Biochemist: This site on an HPt domain-containing protein from Gammaproteobacteria mixes greasy side chains with charged and polar ones. How does a helical minibinder cover the first kind without stranding the second away from water?

The target sequence is MMESSEQRIAALFKSYRDDLPVRIHDLESKWEELKRGWNLPCAAEFDIACHNIAGSAPTFDLPEIGEAARVVERDIKALINGEADFNSAKVNEIDVKMHALRNSLKSSLG

The starting binder is MMSEEEIEESIELKFEAFLEEFEKALELFEAYLEAYLKALKSGEDSEKAEKFKERAEKVFENFVEQLADFIEDVEELLEQ

Structure prediction before any mutation:
Amino acid sequence: MMESSEQRIAALFKSYRDDLPVRIHDLESKWEELKRGWNLPCAAEFDIACHNIAGSAPTFDLPEIGEAARVVERDIKALINGEADFNSAKVNEIDVKMHALRNSLKSSLG
Amino acid sequence: MMSEEEIEESIELKFEAFLEEFEKALELFEAYLEAYLKALKSGEDSEKAEKFKERAEKVFENFVEQLADFIEDVEELLEQ
Repeated sequence: MMESSEQRIAALFKSYRDDLPVRIHDLESKWEELKRGWNLPCAAEFDIACHNIAGSAPTFDLPEIGEAARVVERDIKALINGEADFNSAKVNEIDVKMHALRNSLKSSLG
Repeated sequence: MMSEEEIEESIELKFEAFLEEFEKALELFEAYLEAYLKALKSGEDSEKAEKFKERAEKVFENFVEQLADFIEDVEELLEQ
């Protein structure tokens, strides 16, 4: 039996929403690793993961999650590019933004 | 400061991530466009057709923005 277009749309939304908590948990894990020791390989993976959520979430009706991820992405890019220093003040700023991202997931998914 | 090898690896990672997002966007766009065309052919639900059209347009617009971001990121890395 072939799926209707509407059933396929619903399945795509469900798949994205089901995967998002895992993607955000993985981001949080990478951030904890970076806090234990800054390194470019982990920072690059973190940046890419943030970018992908920021870009894709609006498509799936989650613009608040997308914006929260974009805010984190901007900070991590500045660190990677040497435009900001990895110090305790920056870590605290990113911690606040990571909590905002987690809260946006709770608000958006119920 | 990134080495040449690190720059190449970063570009490869960004490209693979972009392709994964492209596949998702294309799949959703196709589904919305199909739904729009079916609603048009039926003629019975113009509000539904208009909604599917608007959704398809938004998916496409967001993908164009993601493409521009990807190109900009690659250009930045190559300028190092």

Structural biologist: We can compare mutants with the incumbent, the best design so far. All structures and binding outcomes here are computed, and none has been measured.

Biochemist: In binder helix 1, Glu21 pairs with target Arg23 and touches Asn52, while Lys24 sits near that arginine. In helix 2, Asn62 hydrogen-bonds to target Gly55 and Thr59. Do E21Q, K24D and N62S help or harm?

Structural biologist: They harm predicted binding. Gln21 hydrogen-bonds to target Asn52, but Asp24 finds no partner and Ser62 scarcely reaches the surface. Losing the salt bridge and Asn62's bonds together may explain it.

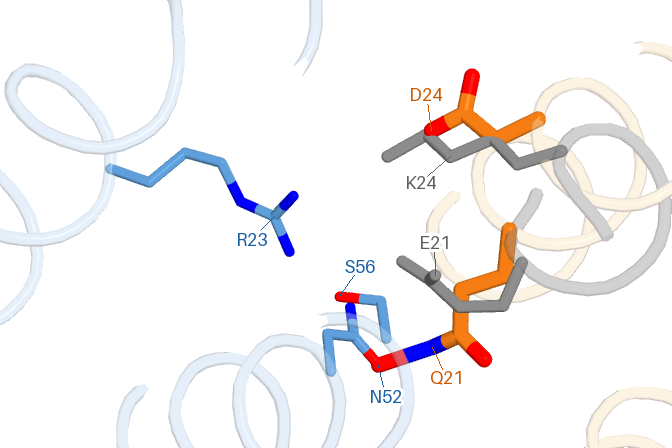
E21Q and K24D beside target Arg23 and Asn52, with old side chains gray, new ones orange and target residues blue. Throughout, dashed lines are the polar contacts of just the one model drawn; some don't hold up in repeat predictions, and the text doesn't count them.

Biochemist: Binder Lys38 grazes target Ser5, Gln66 rests on Gly55, and terminal Gln80 brushes Asn81. Does a K38A, Q66K, Q80Y design hold on more tightly?

Structural biologist: Seemingly not; its predicted grip loosens. Ala38 meets target Met2, but Lys66 and Tyr80 make no lasting contact. Binder Leu28 also leaves target Ile9, so the cost may be spread out.

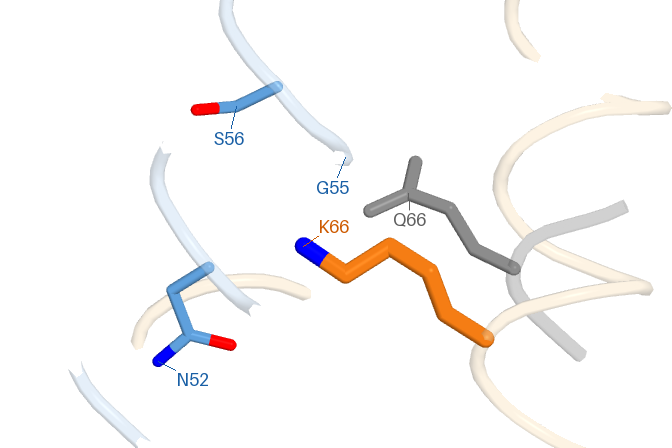
Q66K near target Asn52, Gly55 and Ser56.

Biochemist: Binder Ala31 lies against target Ile9, and Arg55 pairs with Asp61. Do A31M, R55E and Q80N destabilize the association?

Structural biologist: Yes, the modelled association becomes much less stable. Met31 spreads over target Arg8, Ile9 and Leu12, while Glu55 and Asn80 go unpartnered. An acid facing target Asp61 could be repelled, or methionine could crowd the interface.

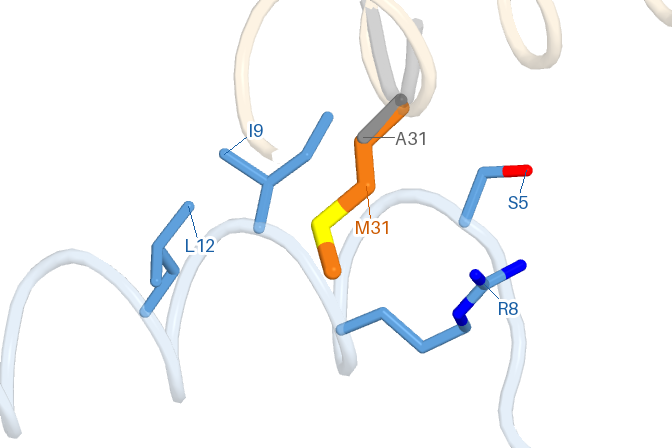
A31M with target Arg8, Ile9 and Leu12.

Biochemist: Binder Leu28 nestles among target Ile9, Leu12, Phe13 and Phe60, and Phe52 leans on Glu6. Good or bad: L28N with F52L?

Structural biologist: Very bad, by prediction, and no reliable binding arrangement emerges. A polar amide probably suits that oily patch poorly, though F52L may contribute.

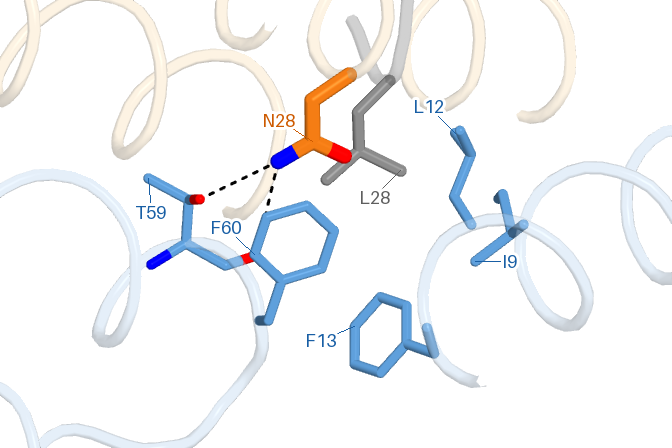
L28N with target Ile9, Leu12, Phe13 and Phe60.

Biochemist: Binder Leu13, in helix 1, touches target Ile48. How would binding shift with L13M, plus N62K and Q66L opposite target Gly55 and Thr59?

Structural biologist: It is expected to weaken. Met13 keeps the Ile48 contact, but Lys62 only skims the target and Leu66 loses touch. The exposed backbone there may prefer amide partners.

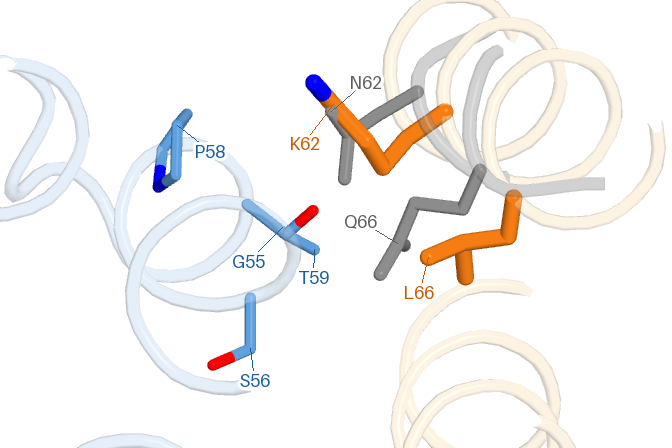
N62K and Q66L near target Gly55, Pro58 and Thr59.

Biochemist: E21Q and R55N remove the salt bridges to target Arg23 and Asp61. Do they help or harm?

Structural biologist: Neither, really, in the prediction. Gln21 hydrogen-bonds to target Asn52 and the His51 backbone, Asn55 sits idle, and binder Lys24 settles against target Phe60. Both bridges look replaceable, but the incumbent stays.

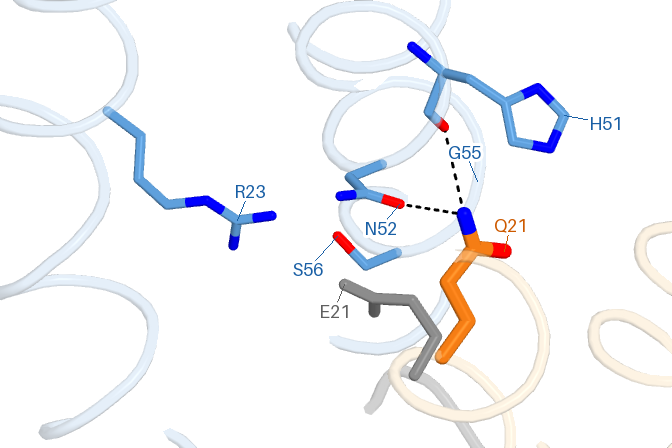
E21Q with target Arg23, His51 and Asn52.

Biochemist: Does E21M alone, replacing that partner of target Arg23 and Asn52, tighten the hold?

Structural biologist: Seemingly not; the computed grip stays similar, so we don't keep it. Met21 lies across target Asn52 and Gly55, perhaps repaying the lost charge pair with packing.

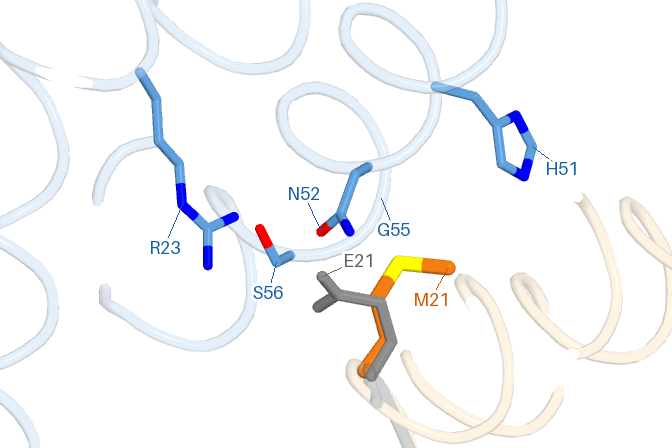
E21M with target Arg23, Asn52 and Gly55.

Biochemist: Besides Glu21's bridge, binder Glu27 touches target Leu12, and Asp69 in helix 2 contacts His51 and pairs with Arg70. Do E21K, E27I and D69S make the association less stable?

Structural biologist: Yes, far less stable as modelled. Lys21 hydrogen-bonds to target His51, Ile27 keeps Leu12, and binder Glu20 takes over Arg23. Ser69 loses Arg70 and most of its His51 contact. That loss, or placing lysine near Arg23, could be responsible.

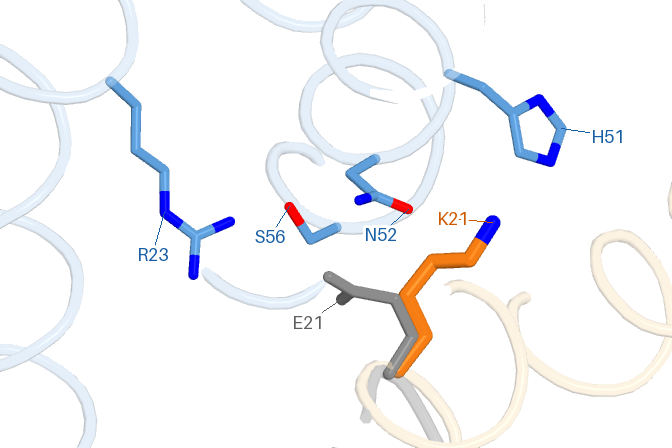
E21K with target Arg23, His51 and Asn52.

Biochemist: Good or bad: L13Y and L28P, replacing the leucines on target Ile48 and on the patch around Phe13?

Structural biologist: Very bad, the prediction says, with no trustworthy placement of the binder. Proline probably disrupts helix 1 while removing leucine's packing, though Tyr13 cannot be cleared.

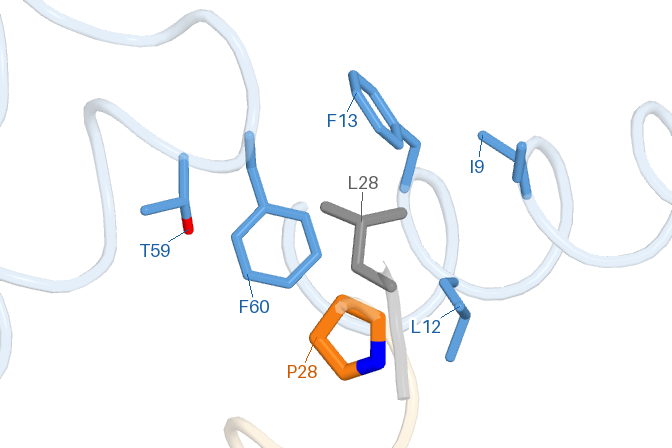
L28P with target Ile9, Leu12, Phe13 and Phe60.

Biochemist: Binder Lys14, in helix 1, pairs with target Asp47 and lies against Ile48. How would K14R shift binding?

Structural biologist: It is predicted to strengthen, making this the incumbent. Arg14 keeps both contacts, although it approaches target Lys77 and binder Leu13 eases off Ile48. The broad guanidinium may engage aspartate better, but the contacts alone don't explain the gain.

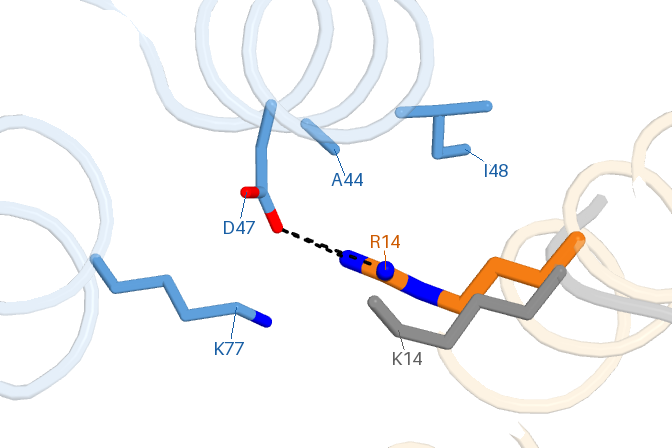
K14R with target Asp47, Ile48 and Lys77.

Biochemist: In helix 1, Glu30 grazes target Arg8 and Tyr32 covers Ile9. Do E30A and Y32K help or harm?

Structural biologist: They harm predicted binding severely. Ala30 still grazes Arg8, Lys32 still touches Ile9, and binder Phe52 joins it, so the contacts explain little. Perhaps the aromatic ring shields that isoleucine better or supports the binder's fold.

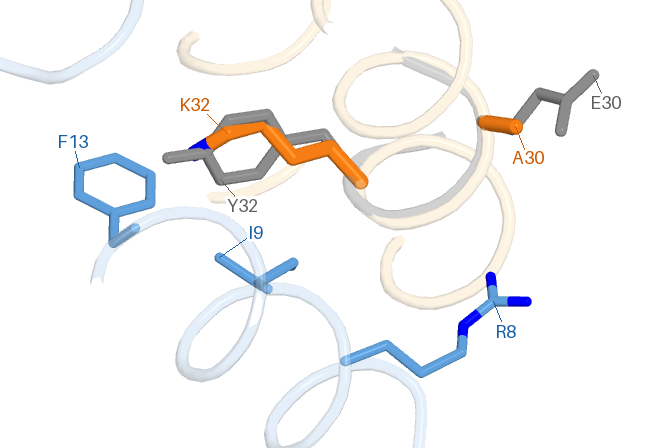
Y32K and E30A with target Arg8, Ile9 and Phe13.

Biochemist: Binder Arg14 holds target Asp47 and Ile48, Ala31 now touches Arg8 and Ile9, and Phe52 rests on Glu6. Does an R14V, A31Y, F52N design grip more tightly?

Structural biologist: Seemingly not; the predicted grip loosens drastically, and the binder's position is uncertain. Losing a salt bridge and an aromatic contact while adding bulk at 31 may be too much at once.

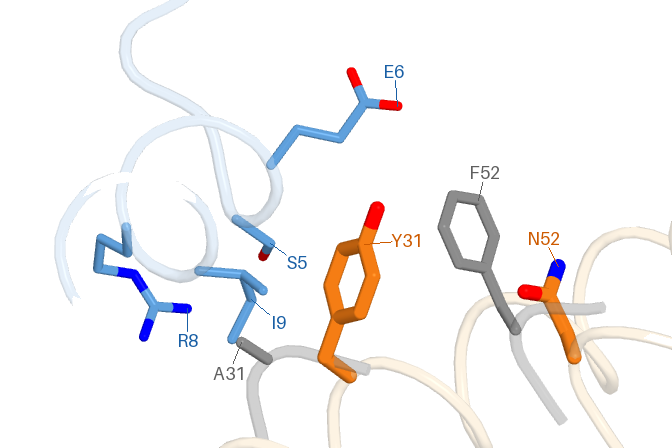
A31Y and F52N near target Glu6, Arg8 and Ile9.

Biochemist: Binder Glu27 and Tyr32 touch target Leu12 and Ile9, and Ala35, further along helix 1, brushes Ser5. Do E27D, Y32H and A35E destabilize the complex?

Structural biologist: Yes, its computed stability falls. Asp27 and His32 keep those contacts. Glu35 hydrogen-bonds to target Ser5 and the Glu6 backbone, but brings two acids together, and binder Lys48 and Phe52 lose that glutamate. Repulsion plausibly outweighs the new bonds.

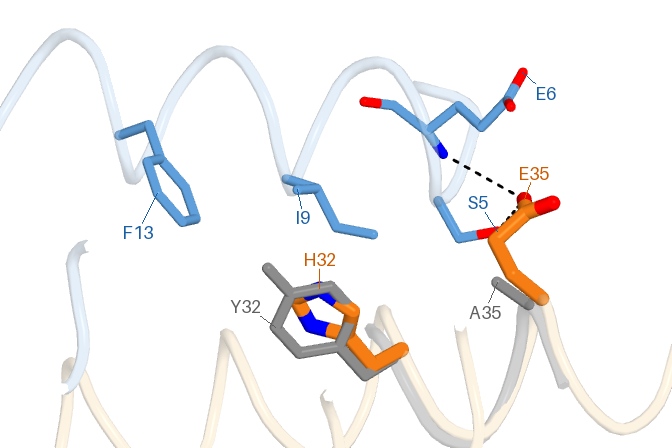
A35E and Y32H with target Ser5, Glu6 and Ile9.

Biochemist: Binder Lys24 still sits near the like charge of target Arg23. Good or bad: K24L?

Structural biologist: Neither, as modelled, and the incumbent stands. Leu24 reaches target Tyr16 and Phe60, but binder Val59 comes off Thr59. The changes may cancel.

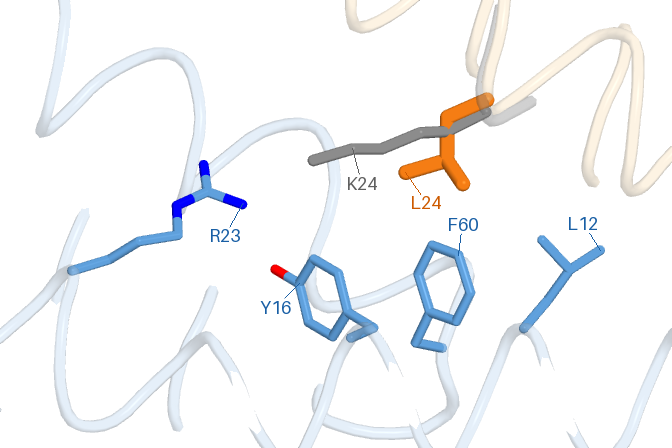
K24L with target Tyr16, Arg23 and Phe60.

Biochemist: How would binding shift with R14M, E21N and A31Y, altering the partners of target Asp47, Arg23 and Ile9?

Structural biologist: The prediction is that it weakens. Met14 keeps target Ile48, Asn21 hydrogen-bonds to Asn52, and Tyr31 covers Arg8, Ile9 and Leu12, which binder Glu27 leaves. Both salt bridges vanish. Since Glu21's has looked dispensable, I suspect the Asp47 loss or the bulk at 31.

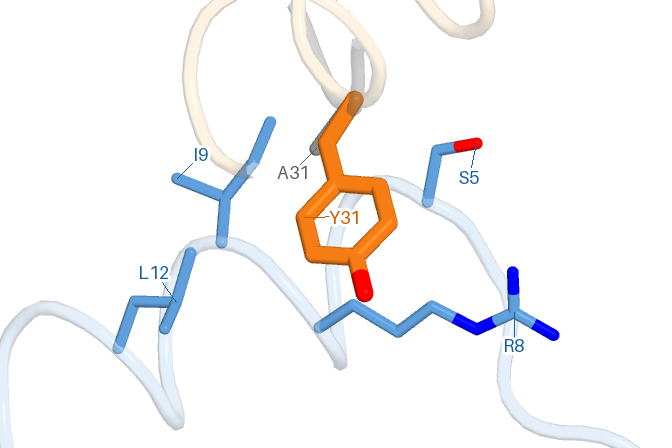
A31Y with target Arg8, Ile9 and Leu12.

Biochemist: Binder Leu13 now only brushes target Ile48, Ala39 in helix 1 has no steady partner, and Asp69 holds His51 and Arg70. Do L13M, A39Y and D69E help or harm?

Structural biologist: They help predicted binding, and all three enter the incumbent. Met13 spans target Glu45 and Ile48. Tyr39 lies against and hydrogen-bonds to target Glu6, which also gains binder Lys38. Glu69 keeps Arg70 and adds a hydrogen bond to His51. Longer reach may be the common benefit, though no mutation is isolated.

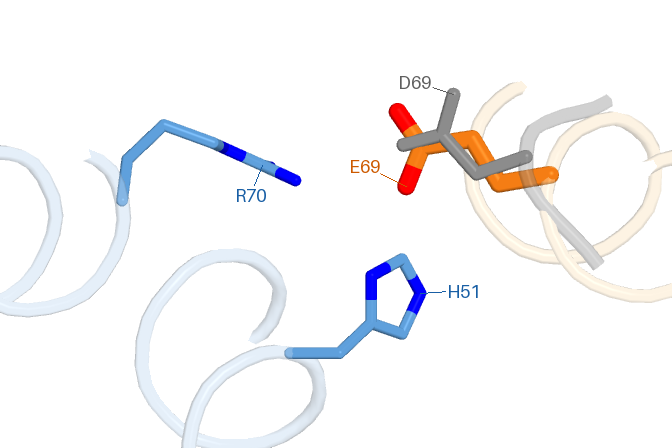
D69E with target His51 and Arg70.

Biochemist: Binder Ala17, in helix 1, grazes target Ile48 and Asn52, while Glu21 still engages Arg23 and Asn52. Does an A17S, E21M design hold on more tightly?

Structural biologist: Seemingly yes, by prediction, and it becomes the incumbent. Ser17 hydrogen-bonds to target Asn52, and Met21 covers Asn52, Gly55 and Ser56. Binder Glu20 picks up Arg23 and also bonds to Asn52. E21M alone was neutral earlier, so the gain may need serine or this new background.

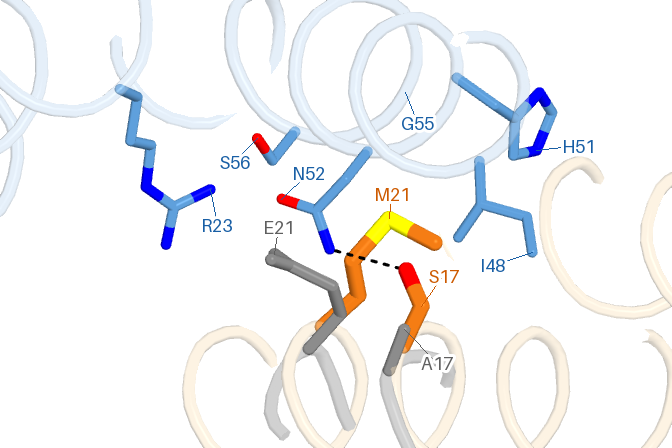
E21M and A17S with target Arg23, Asn52, Gly55 and Ser56.

Biochemist: Does E20K, reversing that helix 1 partner of target Arg23 and Asn52, make the association less stable?

Structural biologist: No, modelled stability is about the same, and Glu20 stays. Lys20 makes no lasting contact, and binder Met21 slips off target Gly55. Those interactions may be too exposed to water to contribute much.

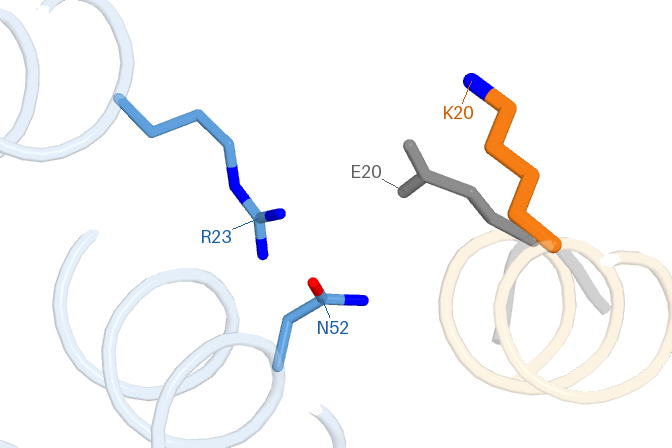
E20K near target Arg23 and Asn52.

Biochemist: Which design is best overall?

Structural biologist: The one carrying L13M, K14R, A17S, E21M, A39Y and D69E. Its interface is confidently modelled, and its predicted binding is far better than the starting binder's.

Its sequence is MMSEEEIEESIEMRFESFLEMFEKALELFEAYLEAYLKYLKSGEDSEKAEKFKERAEKVFENFVEQLAEFIEDVEELLEQ

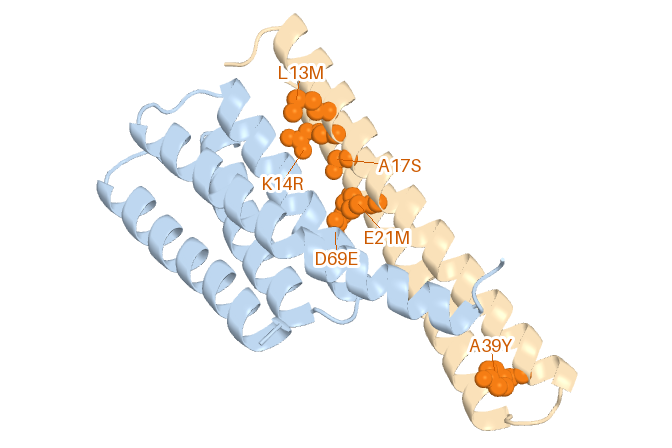
The final complex, with the target pale blue, the binder pale orange and side chains changed from the start as orange spheres.

Biochemist: So what does this target want?

Structural biologist: The predictions favor leucine at binder position 28 on the target's Ile9, Leu12, Phe13 and Phe60 patch, supported by small Ala31 and aromatic Tyr32 and Phe52. They favor arginine at 14 for target Asp47, methionine at 13 for Ile48, glutamate at 69 for His51 and Arg70, and tyrosine at 39 for Glu6. Around target Asn52, Gly55 and Thr59, they favor serine at 17, methionine at 21 and amides at 62 and 66. Pairing with target Arg23 appears optional.

Most of this rests on combined mutations, as do the cautions: avoid polar residues or proline at 28, bulk at 31, an acid beside target Glu6, and stripping the charge from 14 or 69.